User: The target is a DUF1376 domain-containing protein from Betaproteobacteria bacterium.

Target sequence: MSDAGYNFRSFTIPPHMLVALRRYVNERQRPGSFLQAVICNDLLLACGLADDDNLRNLPAFTGWLYNEAPSACWKSRENMEAWILEGDEQRAALAELHDQAAEARRQLERARCRT

Starting minibinder: MEELRRRYREALTRYKAAARTGSPDAFGILSDLATIEARLNGLPPSGNDMTDEEMAEFQARIAAQ

Co-folded model of the target and the binder:
């Protein structure tokens, strides 16, 4: 049992590309330029950017988006950019909370050492 | 290994021709070059989904050859 990619008809997304797609969907991280073109529904750019393997397997990428991805995160650049922006906002909010917790811990440690 | 080096040289020739004429095929060939180069160095084929910055840096390095 291998850690396989995604199969759609006779086409395949290899594992390293599927990881990038899952990072985009689950972690809202910006993918590379080929995947951005696919996500944004830009056929000409996607075909122009693809290496031979991705070009041959393009139907698997679109099949995955249709079957596996939330409809809000693809079909246009507006959707992709909004998806990523919300992710950036979530990460910034979490970083602020982490900084607040770290400062509180430092203040507690200083109080302990002064006694 | 000889087959990969041959494919690299052929792709490089095609890339230079496409880049000279402004052909839209140039970026796809550049992606092939990055994939072949990764294989020659025993690295994952991450070059087939480069960011714009990575692609520009790679393109500049190839142009200097």
């Amino acid at each position: 049992m291998s850690d396989a990619g995604y199969n759609f008809r006779s086409f395949t997304i290899p594992p390293h590309m599927l990881v990038a797609l899952r990072r985009y969907v689950n972690e809202r991280q910006r993918p590379g330029s080929f995947l951005q073109a696919v996500i944004c529904n830009d056929l000409l750019l996607a075909c122009g950017l693809a290496d031979d393997d991705n070009l041959r397997n393009l139907p698997a990428f679109t099949g995955w988006l249709y079957n596996e991805a939330p409809s809000a995160c693809w079909k246009s650049r507006e959707n992709m950019e909004a998806w990523i922006l919300e992710g950036d906002e979530q990460r910034a909010a979490l970083a602020e909370l982490h900084d607040q917790a770290a400062e509180a811990r430092r203040q507690l440690e200083r109080a302990r050492c002064r006694t | 290994m000889e087959e990969l080096r041959r494919r690299y040289r052929e792709a490089l020739t095609r890339y230079k021709a496409a880049a000279r004429t402004g052909s839209p095929d140039a970026f796809g060939i550049l992606s092939d070059l990055a994939t072949i180069e990764a294989r020659l160095n025993g690295l994952p084929p991450s070059g087939n989904d480069m960011t714009d910055e990575e692609m520009a840096e790679f393109q500049a390095r190839i142009a200097a050859q």

Model: The structures and binding effects described here, however plausible, are computed rather than measured.

User: What does G28->Y + S31->Y + D32->R do to the binder?

Model: These residues lie in helix 2 and have no known partners, because the starting design, our reference, cannot be placed reliably on the target. The mutant underperforms in silico. Its placement is also uncertain, so no contacts explain the result.

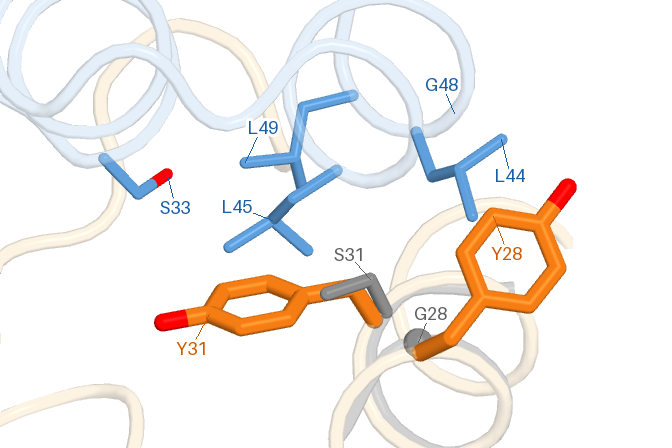
S31->Y and G28->Y near target S33, L44, L45, G48 and L49, with the old binder laid onto the new pose, old side chains gray, new ones orange and target residues blue. Here and below, any dashes link polar atoms that lie close in one sampled model; only those that persist from model to model count as bonds in the text.

User: How about F27->Q + T51->K?

Model: Binder F27 is in helix 2 and T51 in a loop, neither with established contacts. Predicted affinity falls. Trading an aromatic ring for an amide and adding a positive charge leaves the binding mode unresolved.

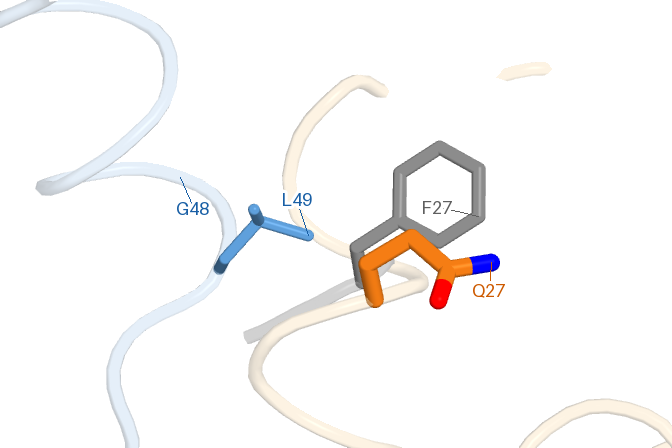
F27->Q with target G48 and L49.

User: And T35->E + N48->D?

Model: These add negative charges to the binder's helix 2 and the loop after it, where the old partners are unknown. The pair is expected to reduce affinity, and no dependable pose emerges to show why.

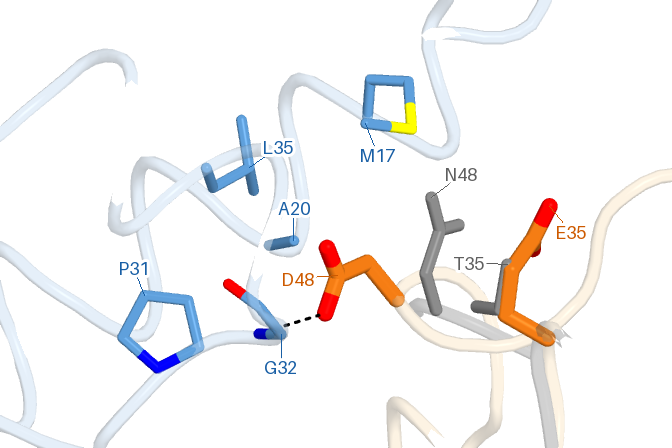
N48->D and T35->E near target M17, P31, G32 and L35, with the old binder laid onto the new pose.

User: What happens with D32->E + D49->H?

Model: One binder aspartate lengthens in helix 2, and another becomes histidine in the loop. Neither has an assigned partner. This mutant underperforms the reference in silico, again without a trustworthy placement.

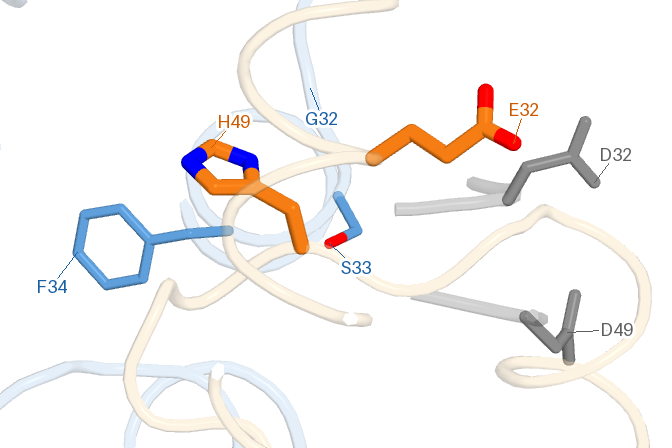
D49->H and D32->E near target G32, S33 and F34, with the old binder laid onto the new pose.

User: What about N48->E alone?

Model: The binder's loop asparagine, whose contacts are unknown, becomes a longer, acidic residue. Predicted affinity drops. Glutamate seems a poor choice here, though the uncertain pose offers no structural reason.

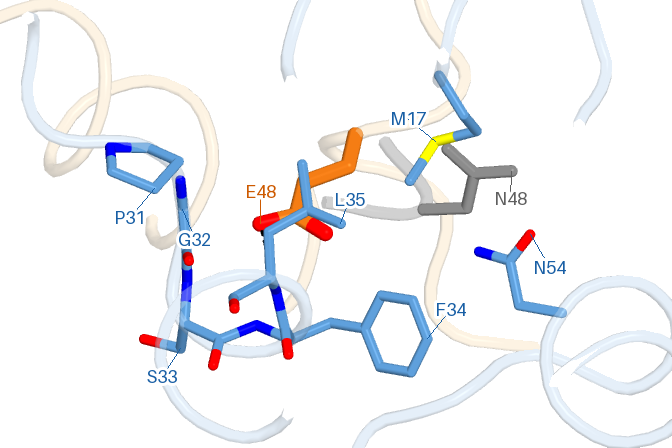
N48->E with target M17, G32, S33, F34 and N54.

User: How does F27->W + G28->P + N48->D fare?

Model: Helix 2 receives a larger ring and a proline, and the loop an acid, all at binder positions without defined contacts. The combination is expected to reduce affinity. The pose stays unsettled. Proline may disturb the helix, but its effect cannot be separated from the others.

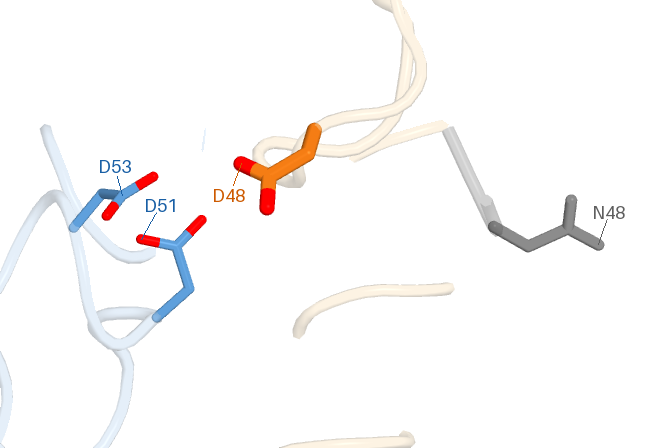
N48->D near target D51 and D53, with the old binder laid onto the new pose.

User: And F27->H + D32->N + N48->S?

Model: These revisit two helix 2 positions and a loop position, still with no known partners. The mutant outperforms the starting design in silico and becomes the reference.

It also has a credible pose. Binder H27 rests against target L49. Binder N32 lies against target D51 and D52, hydrogen bonding to the side chain and backbone of the latter. Binder S48 hydrogen bonds to target H16 and, through its backbone, to target N54. Removing a negative charge beside the target's aspartates plausibly helps, although no single mutation can take the credit.

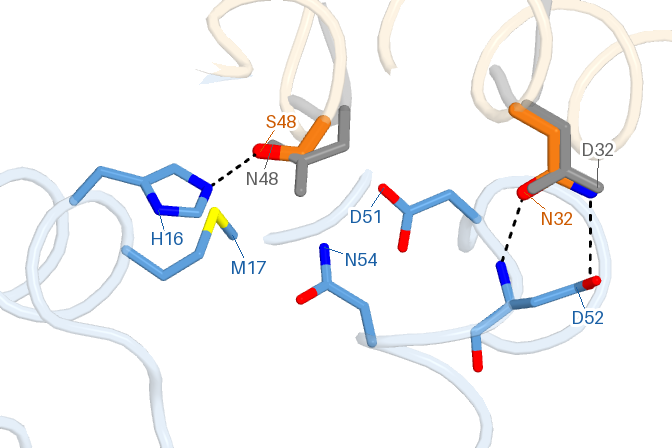
N48->S and D32->N with target H16, M17, D51, D52 and N54.

User: What does S48->D do?

Model: It replaces the binder serine that bonds to target H16 and N54. Predicted affinity falls, and the pose becomes unreliable. A small neutral hydroxyl probably suits this spot better than a carboxylate, which is costly to bury and could be repelled by target D51.

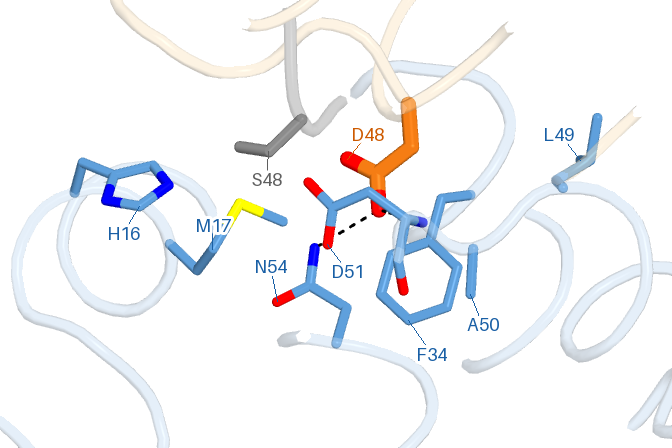
S48->D with target H16, M17, D51 and N54.

User: What about G28->P + D49->P?

Model: Binder G28 makes a backbone-to-backbone hydrogen bond with target G48. Binder D49 nestles against target M17, G32 and L35 and hydrogen bonds to the backbone of G32, F34 and L35. The mutant underperforms badly in silico and cannot be placed with confidence. Proline has neither a backbone NH nor a carboxylate, so either site could lose its bonds.

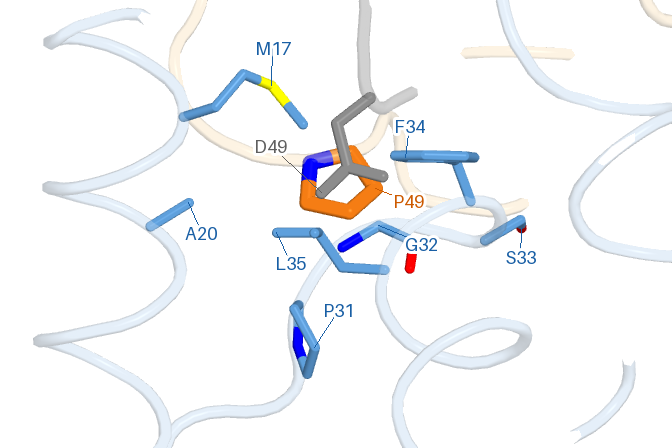
D49->P near target M17, G32, F34 and L35, with the mutant laid onto the reference pose.

User: How about N32->E?

Model: Binder N32 sits against target D51 and D52 and hydrogen bonds to the latter. The mutation is expected to reduce affinity, and the binding mode is no longer clear. Glutamate cannot donate hydrogen bonds as the amide does, and it likely brings an unwelcome negative charge to this acidic patch.

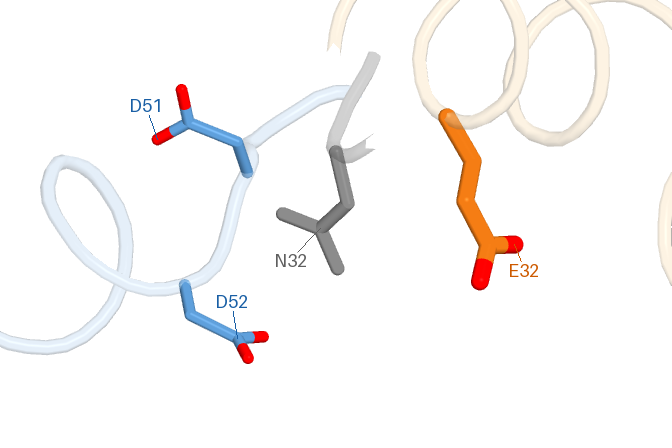
N32->E with target D51 and D52.

User: And D25->Y?

Model: Binder D25, in helix 2, has no lasting contact with the target. Predicted affinity rises, and this mutant becomes the reference.

The tyrosine lies against target C47 and G48, where glycine's lack of a side chain may let a flat ring come close. Elsewhere, binder S48 gains a hydrogen bond to target D51. Binder S31 loses its bond to the target L49 backbone, binder T35 its bond to target D51, and binder R39 its salt bridge with target D53. The added packing and new bond apparently outweigh these losses.

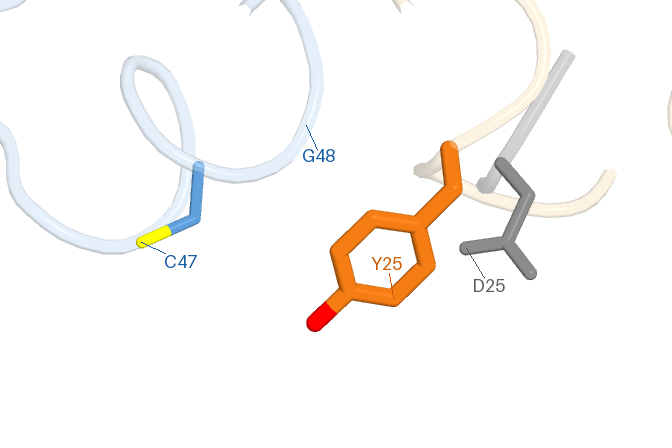
D25->Y with target C47 and G48.

User: What happens with D49->H + M55->S?

Model: Binder D49 bonds to the backbone of target G32, F34 and L35, while binder M55, in helix 3, leans on target L49. Predicted affinity falls sharply, with no reliable pose left. Histidine probably cannot reproduce the aspartate's bonds, and serine offers little hydrophobic surface to a leucine. Either could be responsible.

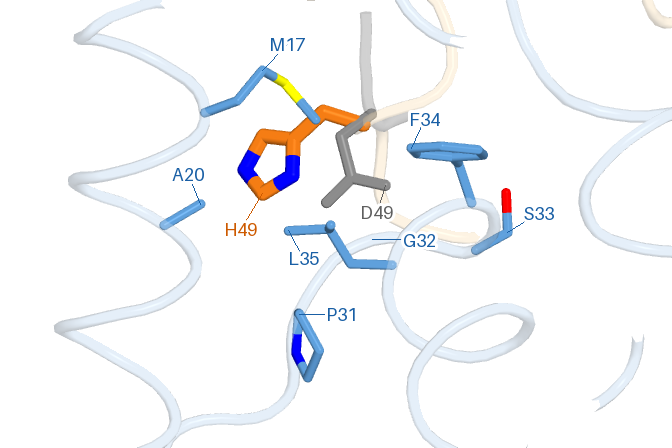
D49->H with target M17, G32, F34 and L35.

User: What about P45->I + D49->E?

Model: In the binder's loop, P45 rests on target H16, and D49 holds the target backbone around F34. This pair is expected to reduce affinity greatly, and the placement becomes doubtful. Glutamate keeps the charge but may reach too far, while losing proline may loosen the loop.

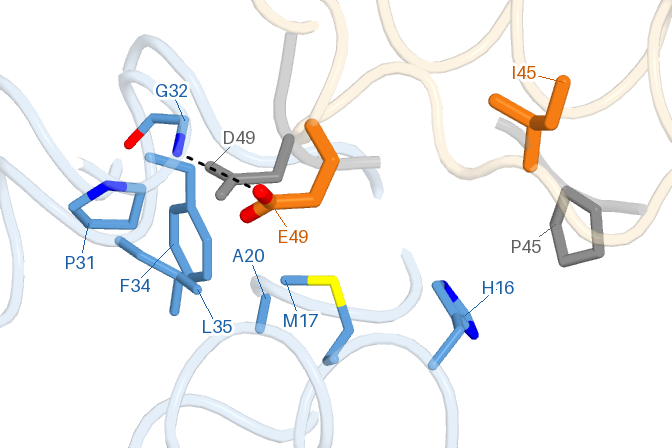
D49->E and P45->I with target H16, M17, G32, F34 and L35.

User: And P45->I + T51->D?

Model: Binder P45 contacts target H16, whereas binder T51 only grazes target G32 and S33. The mutant underperforms by a wide margin in silico and lacks a dependable pose. Both mutants carrying I45 fare badly, which suggests the proline matters, though neither isolates it.

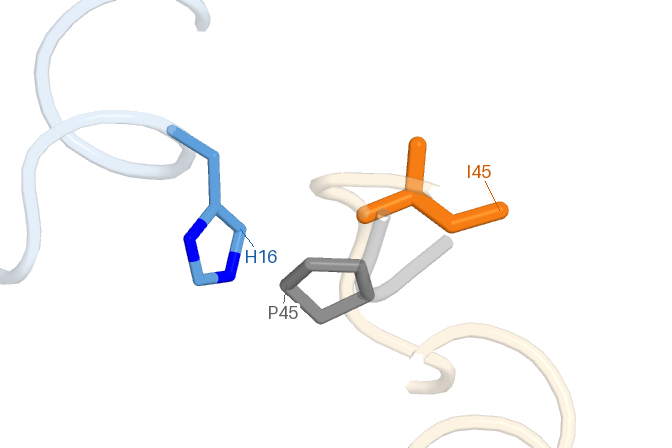
P45->I with target H16.

User: How does S31->A + T35->N fare?

Model: Both are in the binder's helix 2, where S31 lies against target D51 and T35 just brushes it. Predicted affinity rises substantially, making this mutant the reference.

Binder A31 keeps the contact with target D51, and N35 now hydrogen bonds to that aspartate. Alanine favors a helix and drops a hydroxyl that no longer bonds to the target, while asparagine's amide may reach the carboxylate better than threonine does. Their separate contributions are unknown.

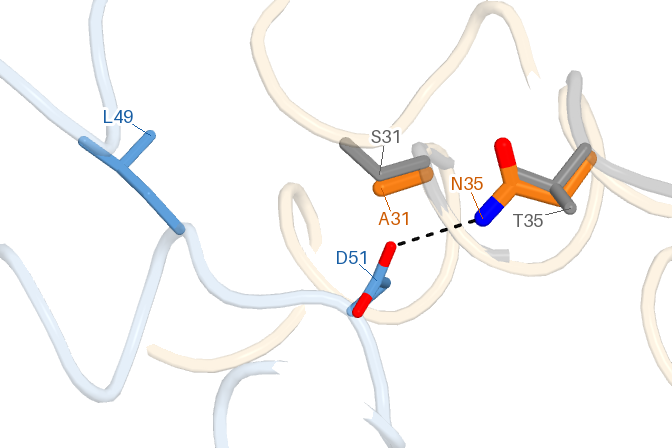
S31->A and T35->N with target L49 and D51.

User: What does Y25->F + H27->I + G28->F do?

Model: Binder Y25 covers target C47 and G48, H27 touches target L49, and G28 shares a backbone hydrogen bond with target G48. A large reduction in affinity is expected, and the pose is no longer credible. A bulky ring at binder position 28 may prevent the backbones from meeting, although the other mutations could contribute.

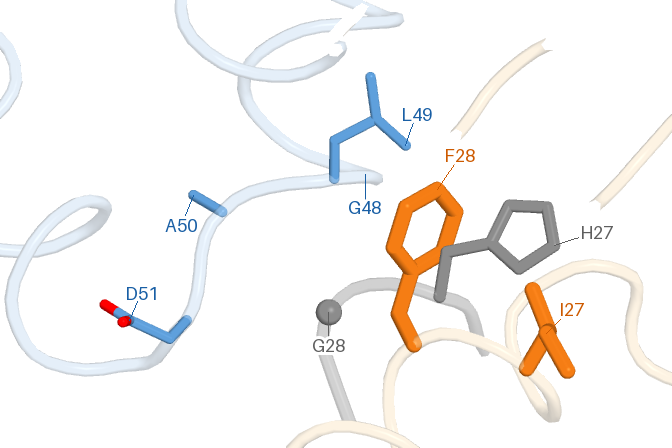
G28->F and H27->I near target G48, L49, A50 and D51, with the mutant laid onto the reference pose.

User: How about P24->K + Y25->F + N35->Y?

Model: Binder P24, in the loop before helix 2, lightly touches target G48. Binder Y25 lies on target C47 and G48, and N35 bonds to target D51. In silico, the mutant underperforms severely, and its placement is uncertain. Tyrosine may be too large to replace the amide at 35, but losing the proline or the Y25 hydroxyl could also matter.

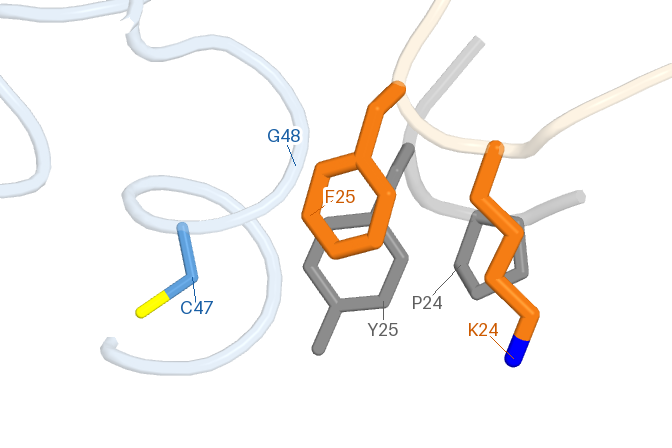
Y25->F and P24->K with target C47 and G48.

User: And S48->N + D52->K?

Model: Binder S48 touches target M17 and hydrogen bonds to target H16, D51 and N54. Binder D52, in helix 3, bonds to target S33 through both backbone and side chain. Predicted affinity falls, so the reference stays.

Binder N48 contacts target M17, F34, A50 and D51 and bonds to N54 and the backbone of L49 and D51, but loses H16. Binder K52 finds no steady partner. Binder D49 gains a salt bridge with target R23 while giving up its contacts with target M17 and G32. The new interactions apparently do not make up for the displaced ones.

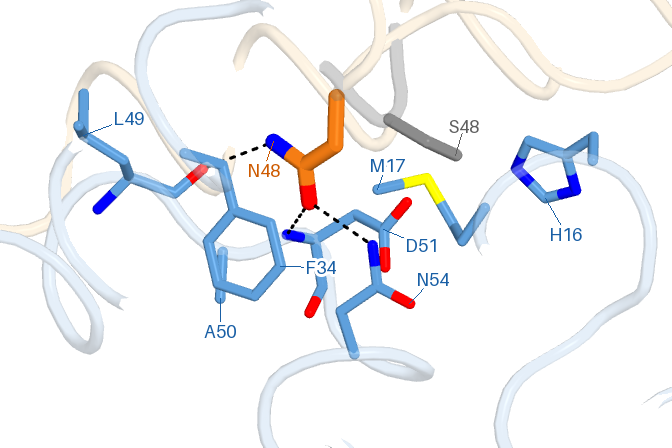
S48->N with target H16, M17, F34, L49, A50, D51 and N54.

User: Which design comes out best overall?

Model: It is the one carrying D25->Y + F27->H + S31->A + D32->N + T35->N + N48->S. It far outperforms the start in silico and has a confidently modelled interface.

Final sequence: MEELRRRYREALTRYKAAARTGSPYAHGILANLANIEARLNGLPPSGSDMTDEEMAEFQARIAAQ

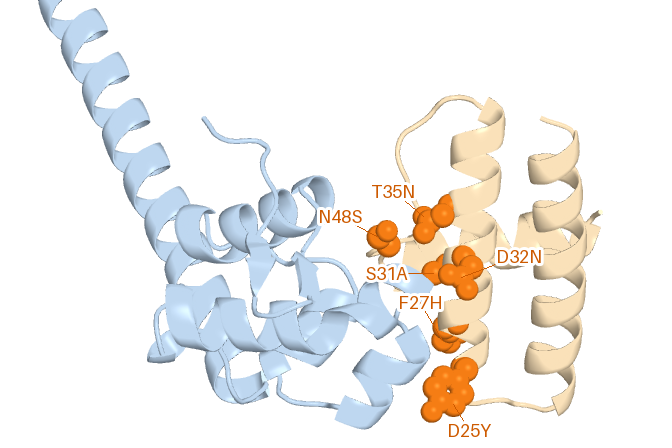
The final complex, with the target pale blue, the binder pale orange and side chains that differ from the start as orange spheres.

User: What does this target want from a binder?

Model: Along the binder's helix 2, the predictions favor tyrosine at 25 over target C47 and G48, histidine at 27 against target L49, and glycine at 28 for a close backbone approach. Facing target D51 and D52, they favor a small alanine at 31 and neutral hydrogen bond donors, both asparagine, at 32 and 35.

In the binder's loop, they favor proline at 45 against target H16, a small serine at 48, and aspartate at 49 to engage the backbone of target G32, F34 and L35. Binder D52 and the M50 backbone hold target S33, while the hydrophobic binder M55 meets target L49.

The clearest thing to avoid is an acid at binder position 32 or 48, since each lowers predicted affinity on its own. Bulk or proline at 28 and replacing P45 or D49 also look unfavorable, though that evidence comes only from combined mutations.